The target was a type II toxin-antitoxin system RelE/ParE family toxin from Chitinophagaceae, possibly a single domain of it.

Target sequence: MTYIIVYVTTAEKELSKLPENEFIKIQNAINSLSENPFPPGHIKLEGAKEKLYRIRKGNYRIIYSVQKNIITITILKIGHRKDVYRP

Starting nanobody, numbered sequentially along the chain: QVQLVESGGGLVRPGGSLRLSCAASGSISSIKMMGWYRQAPGKQRELVARILSDGDTYYADSVKGRFTISRDNAKNAVYLQMNSLKPEDTAVYYCNANAQLGGLYTYWGQGTQVTVSS

Computed backbone of the complex, before any changes:
């Protein structure tokens, strides 16, 4: 079963700002979720209103949701633990 | 599948200008990002500029103020206006697009040579 990957606008912009070598690695990690939404090292984030999951790739964290009924993964956030964005 | 066709490269003197063009064709539901990369001989490929579907842009520090990226969403085309060219800008320039076809996938053009030389 292959999930459809969609990005919210914020996550699209976060991905677009990565250096090329990180962009490629993060894009590949995200696309791999389509075959397995719950890879080794994923965690479920507790305490949020909705069911959220996180994976890591290098120093980046990717937050996503899974809607099994419509076979869709939504990428909600891509963040570097050391980076601080200003609007 | 997505195909990218580049044009506009050539030989120019320092201080000159060139405009690169790239159009995407094929089975496309939406193109999220388009951009330009370049690779000089013996160097790693580097990002030059990127533009999102909503018009937001990103530039490498080495080209800020000299290069301008723009896009035409109706034509699925991206442009790079290169002004105040320097010999250091000599490279093969590659058009790039990230299109959603179930996941987000990256497509590359064949490249167009830009040479800045006296």
């Amino acid at each position: 079963m292959t999930y459809i990957i969609v990005y919210v606008t914020t996550a699209e912009k976060e991905l677009s700002k990565l250096p090329e070598n990180e962009f490629i690695k993060i894009q590949n990690a995200i696309n791999s979720l389509s075959e397995n939404p719950f890879p080794p090292g994923h965690i479920k984030l507790e305490g949020a209103k909705e069911k959220l999951y996180r994976i890591r790739k290098g120093n980046y964290r990717i937050i996503y949701s899974v809607q099994k009924n419509i076979i869709t993964i939504t990428i909600l956030k891509i963040g570097h633990r050391k980076d601080v964005y200003r609007p | 599948q997505v195909q990218l066709v580049e044009s506009g490269g050539g030989l120019v003197r320092p201080g000159g200008s060139l405009r690169l063009s790239c159009a995407a064709s094929g089975s496309i539901s939406s193109i999220k990002m388009m951009g330009w990369y370049r690779q000089a001989p013996g160097k790693q490929r580097e990002l030059v500029a990127r533009i999102l579907s909503d018009g937001d842009t990103y530039y490498a520090d080495s080209v800020k103020g000299r290069f301008t990226i723009s896009r035409d969403n109706a034509k699925n085309a991206v442009y790079l206006q290169m002004n105040s060219l320097k010999p250091e800008d000599t490279a093969v320039y590659y058009c790039n697009a990230n299109a959603q076809l179930g996941g987000l996938y990256t497509y590359w053009g064949q490249g167009t040579q830009v040479t800045v030389s006296s």

Every structure here, and every gain or loss in binding, was a computational estimate and not a measurement.

We began with R50->E and L104->A, which together seemed, in the model, to hurt binding. The binder's R50, in CDR2, had lain against the target's S16 and hydrogen-bonded to its backbone. Its L104, in CDR3, had touched the target's Y7 and hydrogen-bonded through its own backbone to Q27 and N31. The mutant could not be placed reliably on the target. Glutamate lacks arginine's hydrogen-bond donors and alanine loses most of leucine's bulk, so either edit could have been responsible.

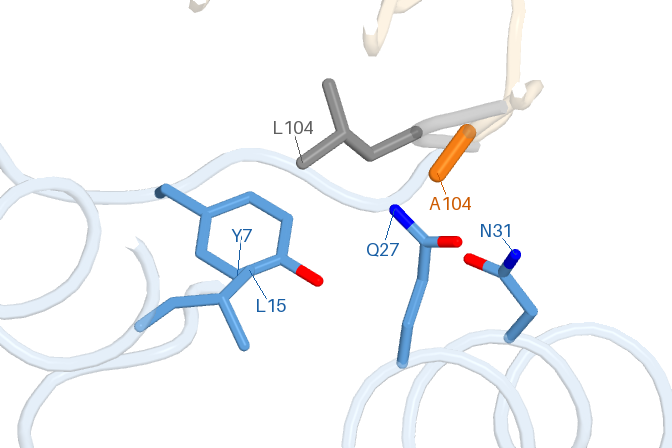
L104->A is laid onto the earlier pose near target Y7, Q27 and N31, with the old side chain gray, the new one orange and target residues blue. Dashes in these pictures mark polar contacts in a single prediction; a bond that most other predictions lack is treated as absent in the text.

Predicted binding under G103->I, in CDR3, was improved. The glycine had only grazed the target's I5 and N31, whereas isoleucine settled against both. Its nonpolar side chain probably covered surface that glycine had left bare. Elsewhere, the binder's M33 lost contact with the target's L15, but the mutant still became the running best.

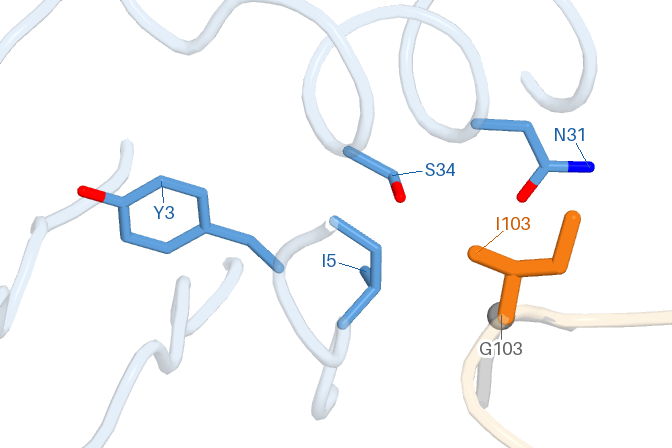
G103->I is shown with target Y3, I5, N31 and S34.

The binder bearing I103 and the new edit M33->P was predicted to stick far worse than the running best. In CDR1, M33 had rested on the target's S16 and F23, and with proline there was no dependable binding pose. Proline is shorter, lacks a backbone NH and restricts the chain, so it may have disturbed both the packing and the local fold.

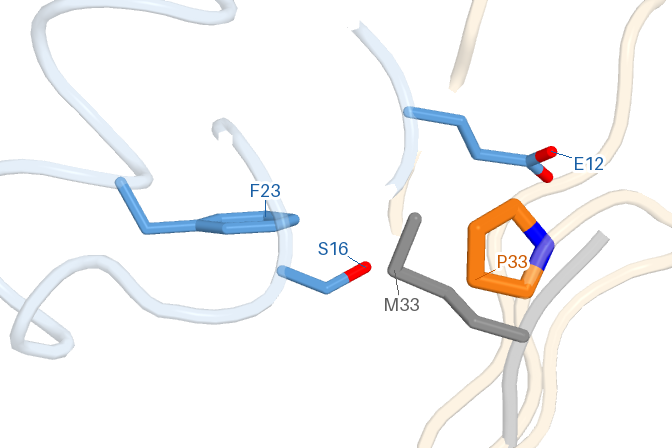
M33->P is shown with target E12, S16 and F23.

With L104->E, the modelled complex seemed much more loosely bound. Leucine had offered a nonpolar surface to the ring of the target's Y7, and the glutamate mutant found no convincing placement. Glutamate could in principle keep the backbone hydrogen bonds to Q27 and N31, so the likelier problem was a charge in a spot suited to hydrocarbon.

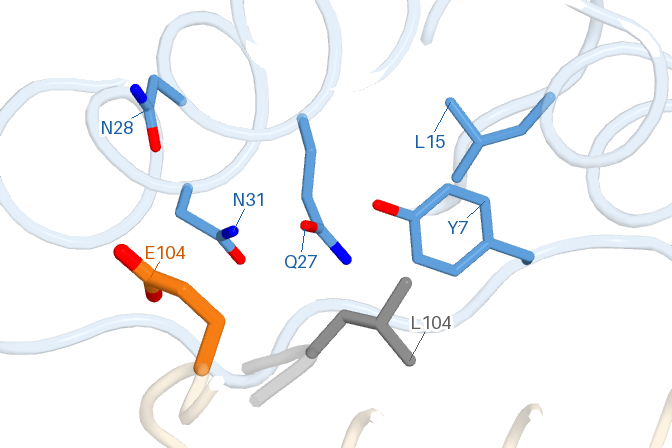
L104->E is shown with target Y7, L15, Q27 and N31.

For the mutant combining K32->Y and R50->Y, computed affinity was far lower than for the running best. The binder's K32, in CDR1, had only brushed the target's E12. Its R50 by now hydrogen-bonded to the backbone of S16 and L18 and leaned on S16 and F23. The mutant's pose was uncertain. A rigid tyrosine is unlikely to reproduce arginine's reach and bonding, although the edit at 32 may also have contributed.

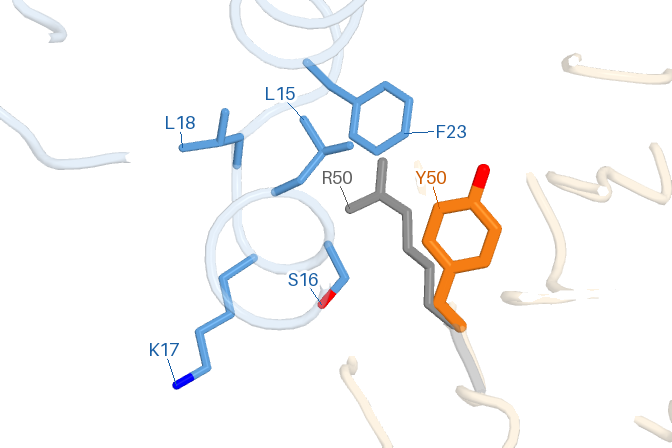
R50->Y is laid onto the earlier pose near target S16, L18 and F23.

A quick computational pass on Y58->D with Y105->N suggested that they hurt binding badly. The binder's Y58, in CDR2, had made only glancing contact with the target's K17, as had Y105, in CDR3, with Q27. Yet the mutant had no trustworthy pose. Such light contacts did not explain the loss, and the rings may have been supporting the binder's own loops.

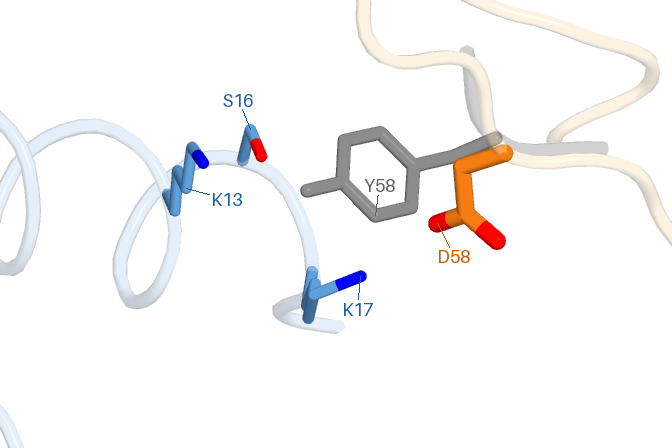
Y58->D is shown with target K13, S16 and K17.

Predicted binding under L104->F was impaired. Phenylalanine kept the nonpolar character that leucine had presented to the target's Y7, but the binder could no longer be positioned with confidence. Taken with the alanine and glutamate mutants, this suggested that the site next to Q27 and N31 cared about size and shape as well as greasiness.

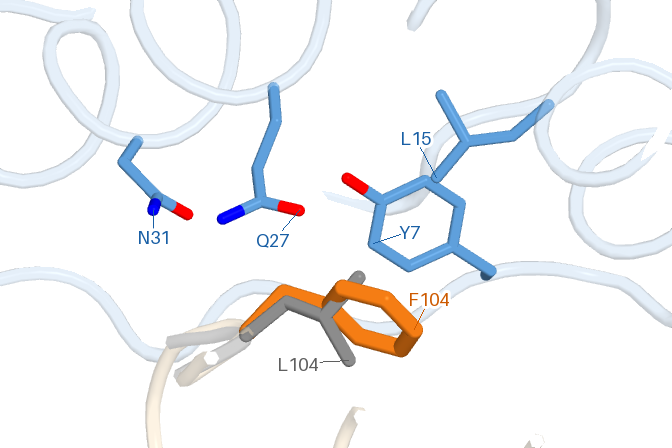
L104->F is shown with target Y7, L15, Q27 and N31.

The binder bearing R50->F and Q100->D was expected to stick worse than the running best, which was still the G103->I mutant. Phenylalanine could not make R50's hydrogen bonds to the backbone of the target's S16 and L18. In CDR3, Q100 had hydrogen-bonded to the backbone of the target's I5, and aspartate exchanged its neutral amide for a charge. No clear pose emerged, and the two effects could not be separated.

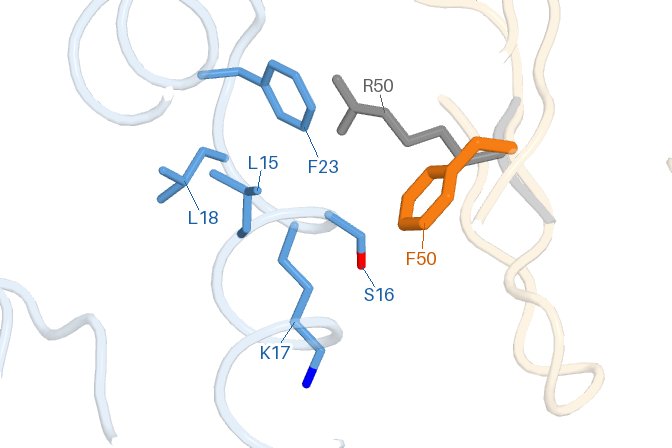
R50->F is laid onto the earlier pose near target S16, L18 and F23.

With M33->I and Q100->N, the modelled complex seemed much more tightly bound. Isoleucine sat against the target's S16 and F23, as methionine had, and asparagine kept the hydrogen bond to the I5 backbone. The unchanged partners therefore did not explain the gain. Both new side chains are less flexible and may have held the same contacts more steadily, but neither could be credited alone. Both joined I103 in the running best.

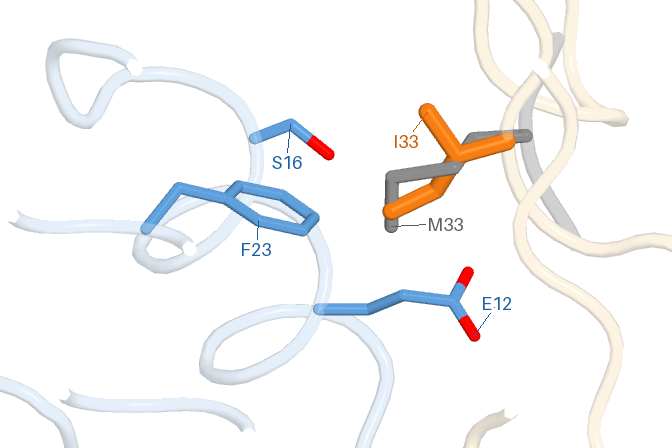
M33->I is shown with target E12, S16 and F23.

For N98->V, in CDR3, computed affinity fell far below that of the new running best. Asparagine and valine both lay against the target's F23, so the contacts gave no reason for the drop. Perhaps the amide helped organize the loop in a way that a nonpolar residue could not.

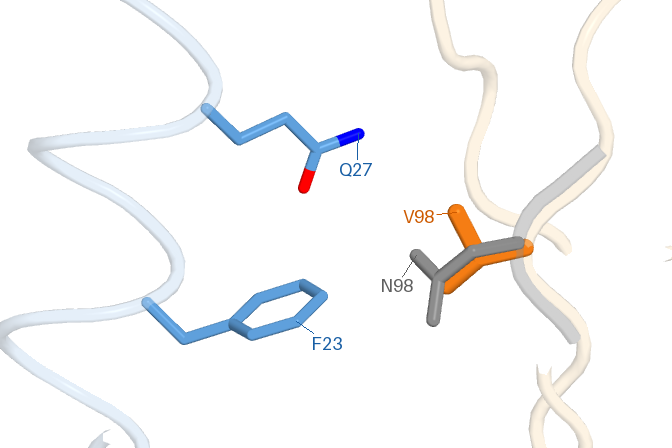
N98->V is shown with target F23 and Q27.

On a quick computational look, I103->M seemed very harmful to binding. Isoleucine had touched both I5 and N31 on the target, while methionine kept only N31. A compact, branched side chain apparently fitted here better than a long, flexible one.

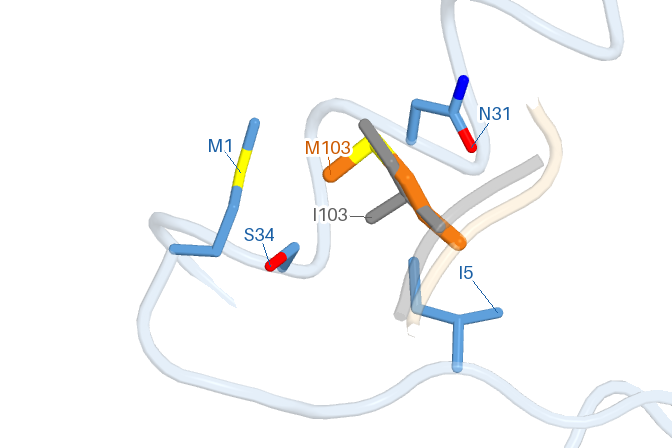
I103->M is shown with target I5, N31 and S34.

Predicted binding under G102->S was severely impaired. This CDR3 glycine had formed a backbone-to-backbone hydrogen bond with I5, in a strand of the target, and the serine mutant had no reliable pose. Such pairing needs a close approach, and even a small side chain may have crowded it or disfavored the required backbone angles.

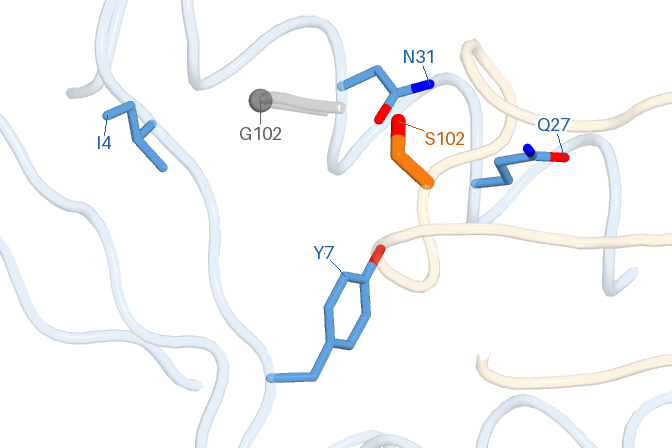
G102->S is laid onto the earlier pose near target I4, Y7, Q27 and N31.

The binder bearing N98->A was predicted to stick far worse than the running best. Asparagine had rested on the target's F23, and with alanine the placement became uncertain. Lost bulk could not be the whole story, since valine had kept that contact and also fared badly. What both lacked was asparagine's flat, polar amide.

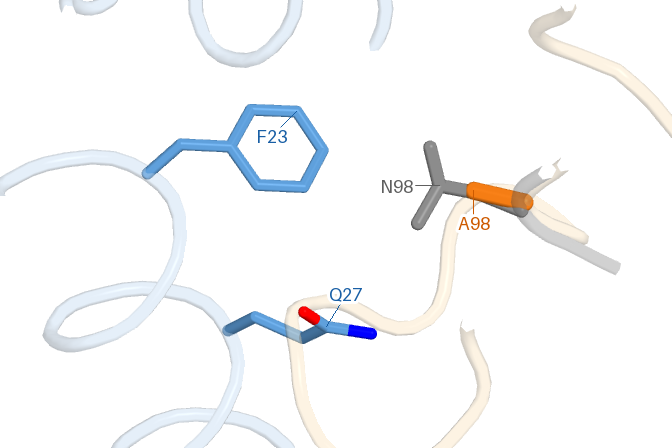
N98->A is laid onto the earlier pose near target F23 and Q27.

With I33->N and I103->L, the modelled complex seemed far looser. The binder's I33 had covered the target's S16 and F23, and its I103 had covered I5 and N31. The mutant yielded no convincing pose. Asparagine made a nonpolar contact polar, and leucine moved the branch point of the side chain, so either might have spoiled the fit.

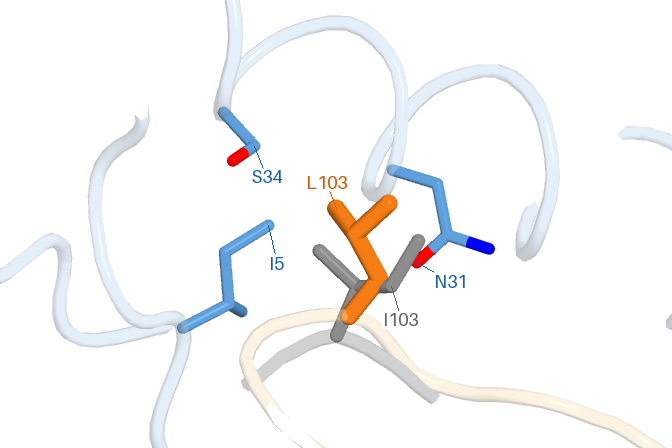
I103->L is shown with target I5, N31 and S34.

For K32->M, computed affinity was higher than for the running best. Lysine had by this stage been lying against the target's E12 without forming a salt bridge. Methionine kept that contact and also reached the target's Y7. A similarly long but uncharged chain probably suited the aromatic ring better, and the edit was carried forward.

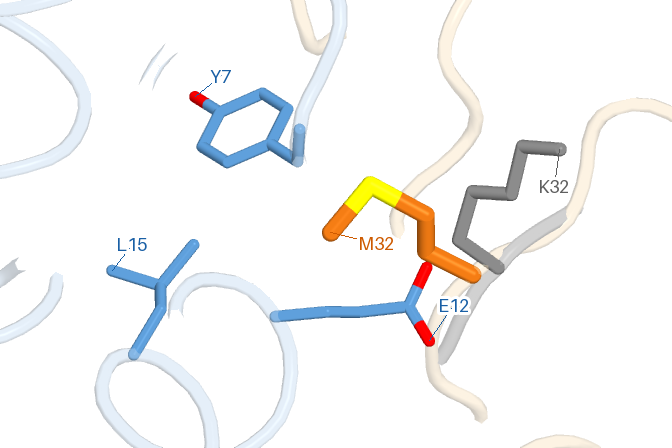
K32->M is shown with target Y7, E12 and L15.

A quick computational pass on M32->V pointed to a large loss of binding. Valine still touched the target's E12 but no longer met Y7. Being nonpolar was apparently not enough, and the position seemed to need methionine's length too.

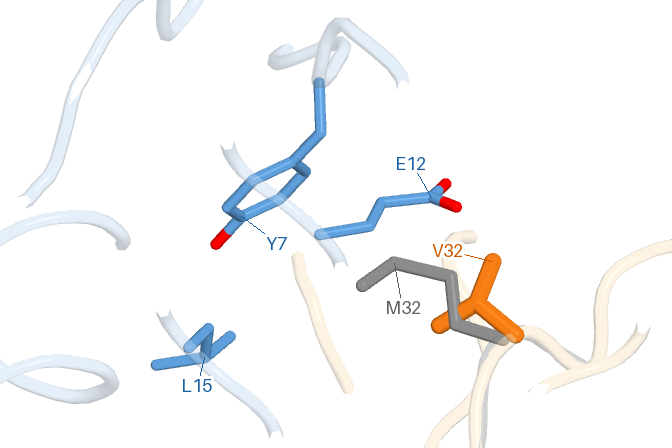
M32->V is shown with target Y7, E12 and L15.

The best design overall carried K32->M, M33->I, Q100->N and G103->I. It had a confidently modelled interface and was predicted to bind far better than the starting nanobody.

Final sequence: QVQLVESGGGLVRPGGSLRLSCAASGSISSIMIMGWYRQAPGKQRELVARILSDGDTYYADSVKGRFTISRDNAKNAVYLQMNSLKPEDTAVYYCNANANLGILYTYWGQGTQVTVSS

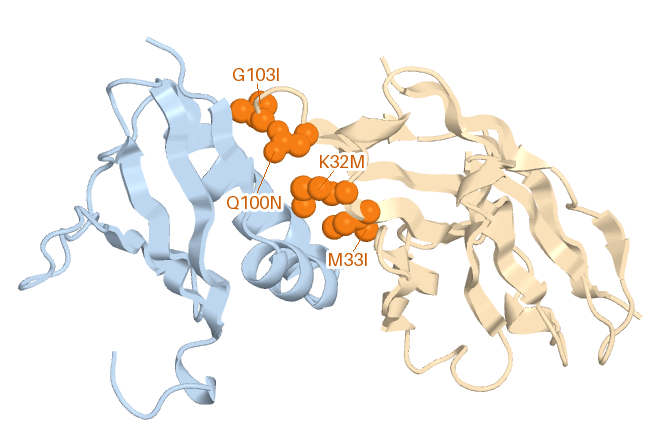
The whole final complex is shown with the target pale blue, the binder pale orange and the side chains that differ from the start as orange spheres.

So what did this target want? Along its strand, the predictions favored glycine at binder position 102 and a neutral amide at 100, both hydrogen-bonded to the I5 backbone. Around them, they favored nonpolar side chains of particular shapes: a long methionine at 32 against Y7 and E12, isoleucine at 33 against S16 and F23, isoleucine at 103 against N31, and leucine at 104, whose backbone bonded to Q27 and N31. Beside F23, they preferred asparagine at 98.

They also favored keeping arginine at 50, although it was only ever replaced alongside another edit. In the final model it bonded to the backbone of the target's S16 and L18 and formed a salt bridge with E20. The binder's Y58 lay on S16 and K17. Other contacts went untested: the binder's D54 and D56 formed salt bridges with K13, L52 touched K13 and S16, framework Y37 hydrogen-bonded to E20, and T106 to Q27.

The predictions argued against valine at 32, proline at 33, valine or alanine at 98, serine at 102, methionine at 103, glutamate or phenylalanine at 104, and replacing the tyrosines at 58 and 105 together with small polar residues. Overall, they favored keeping the backbone hydrogen bonds and fitting closely matched nonpolar side chains around them.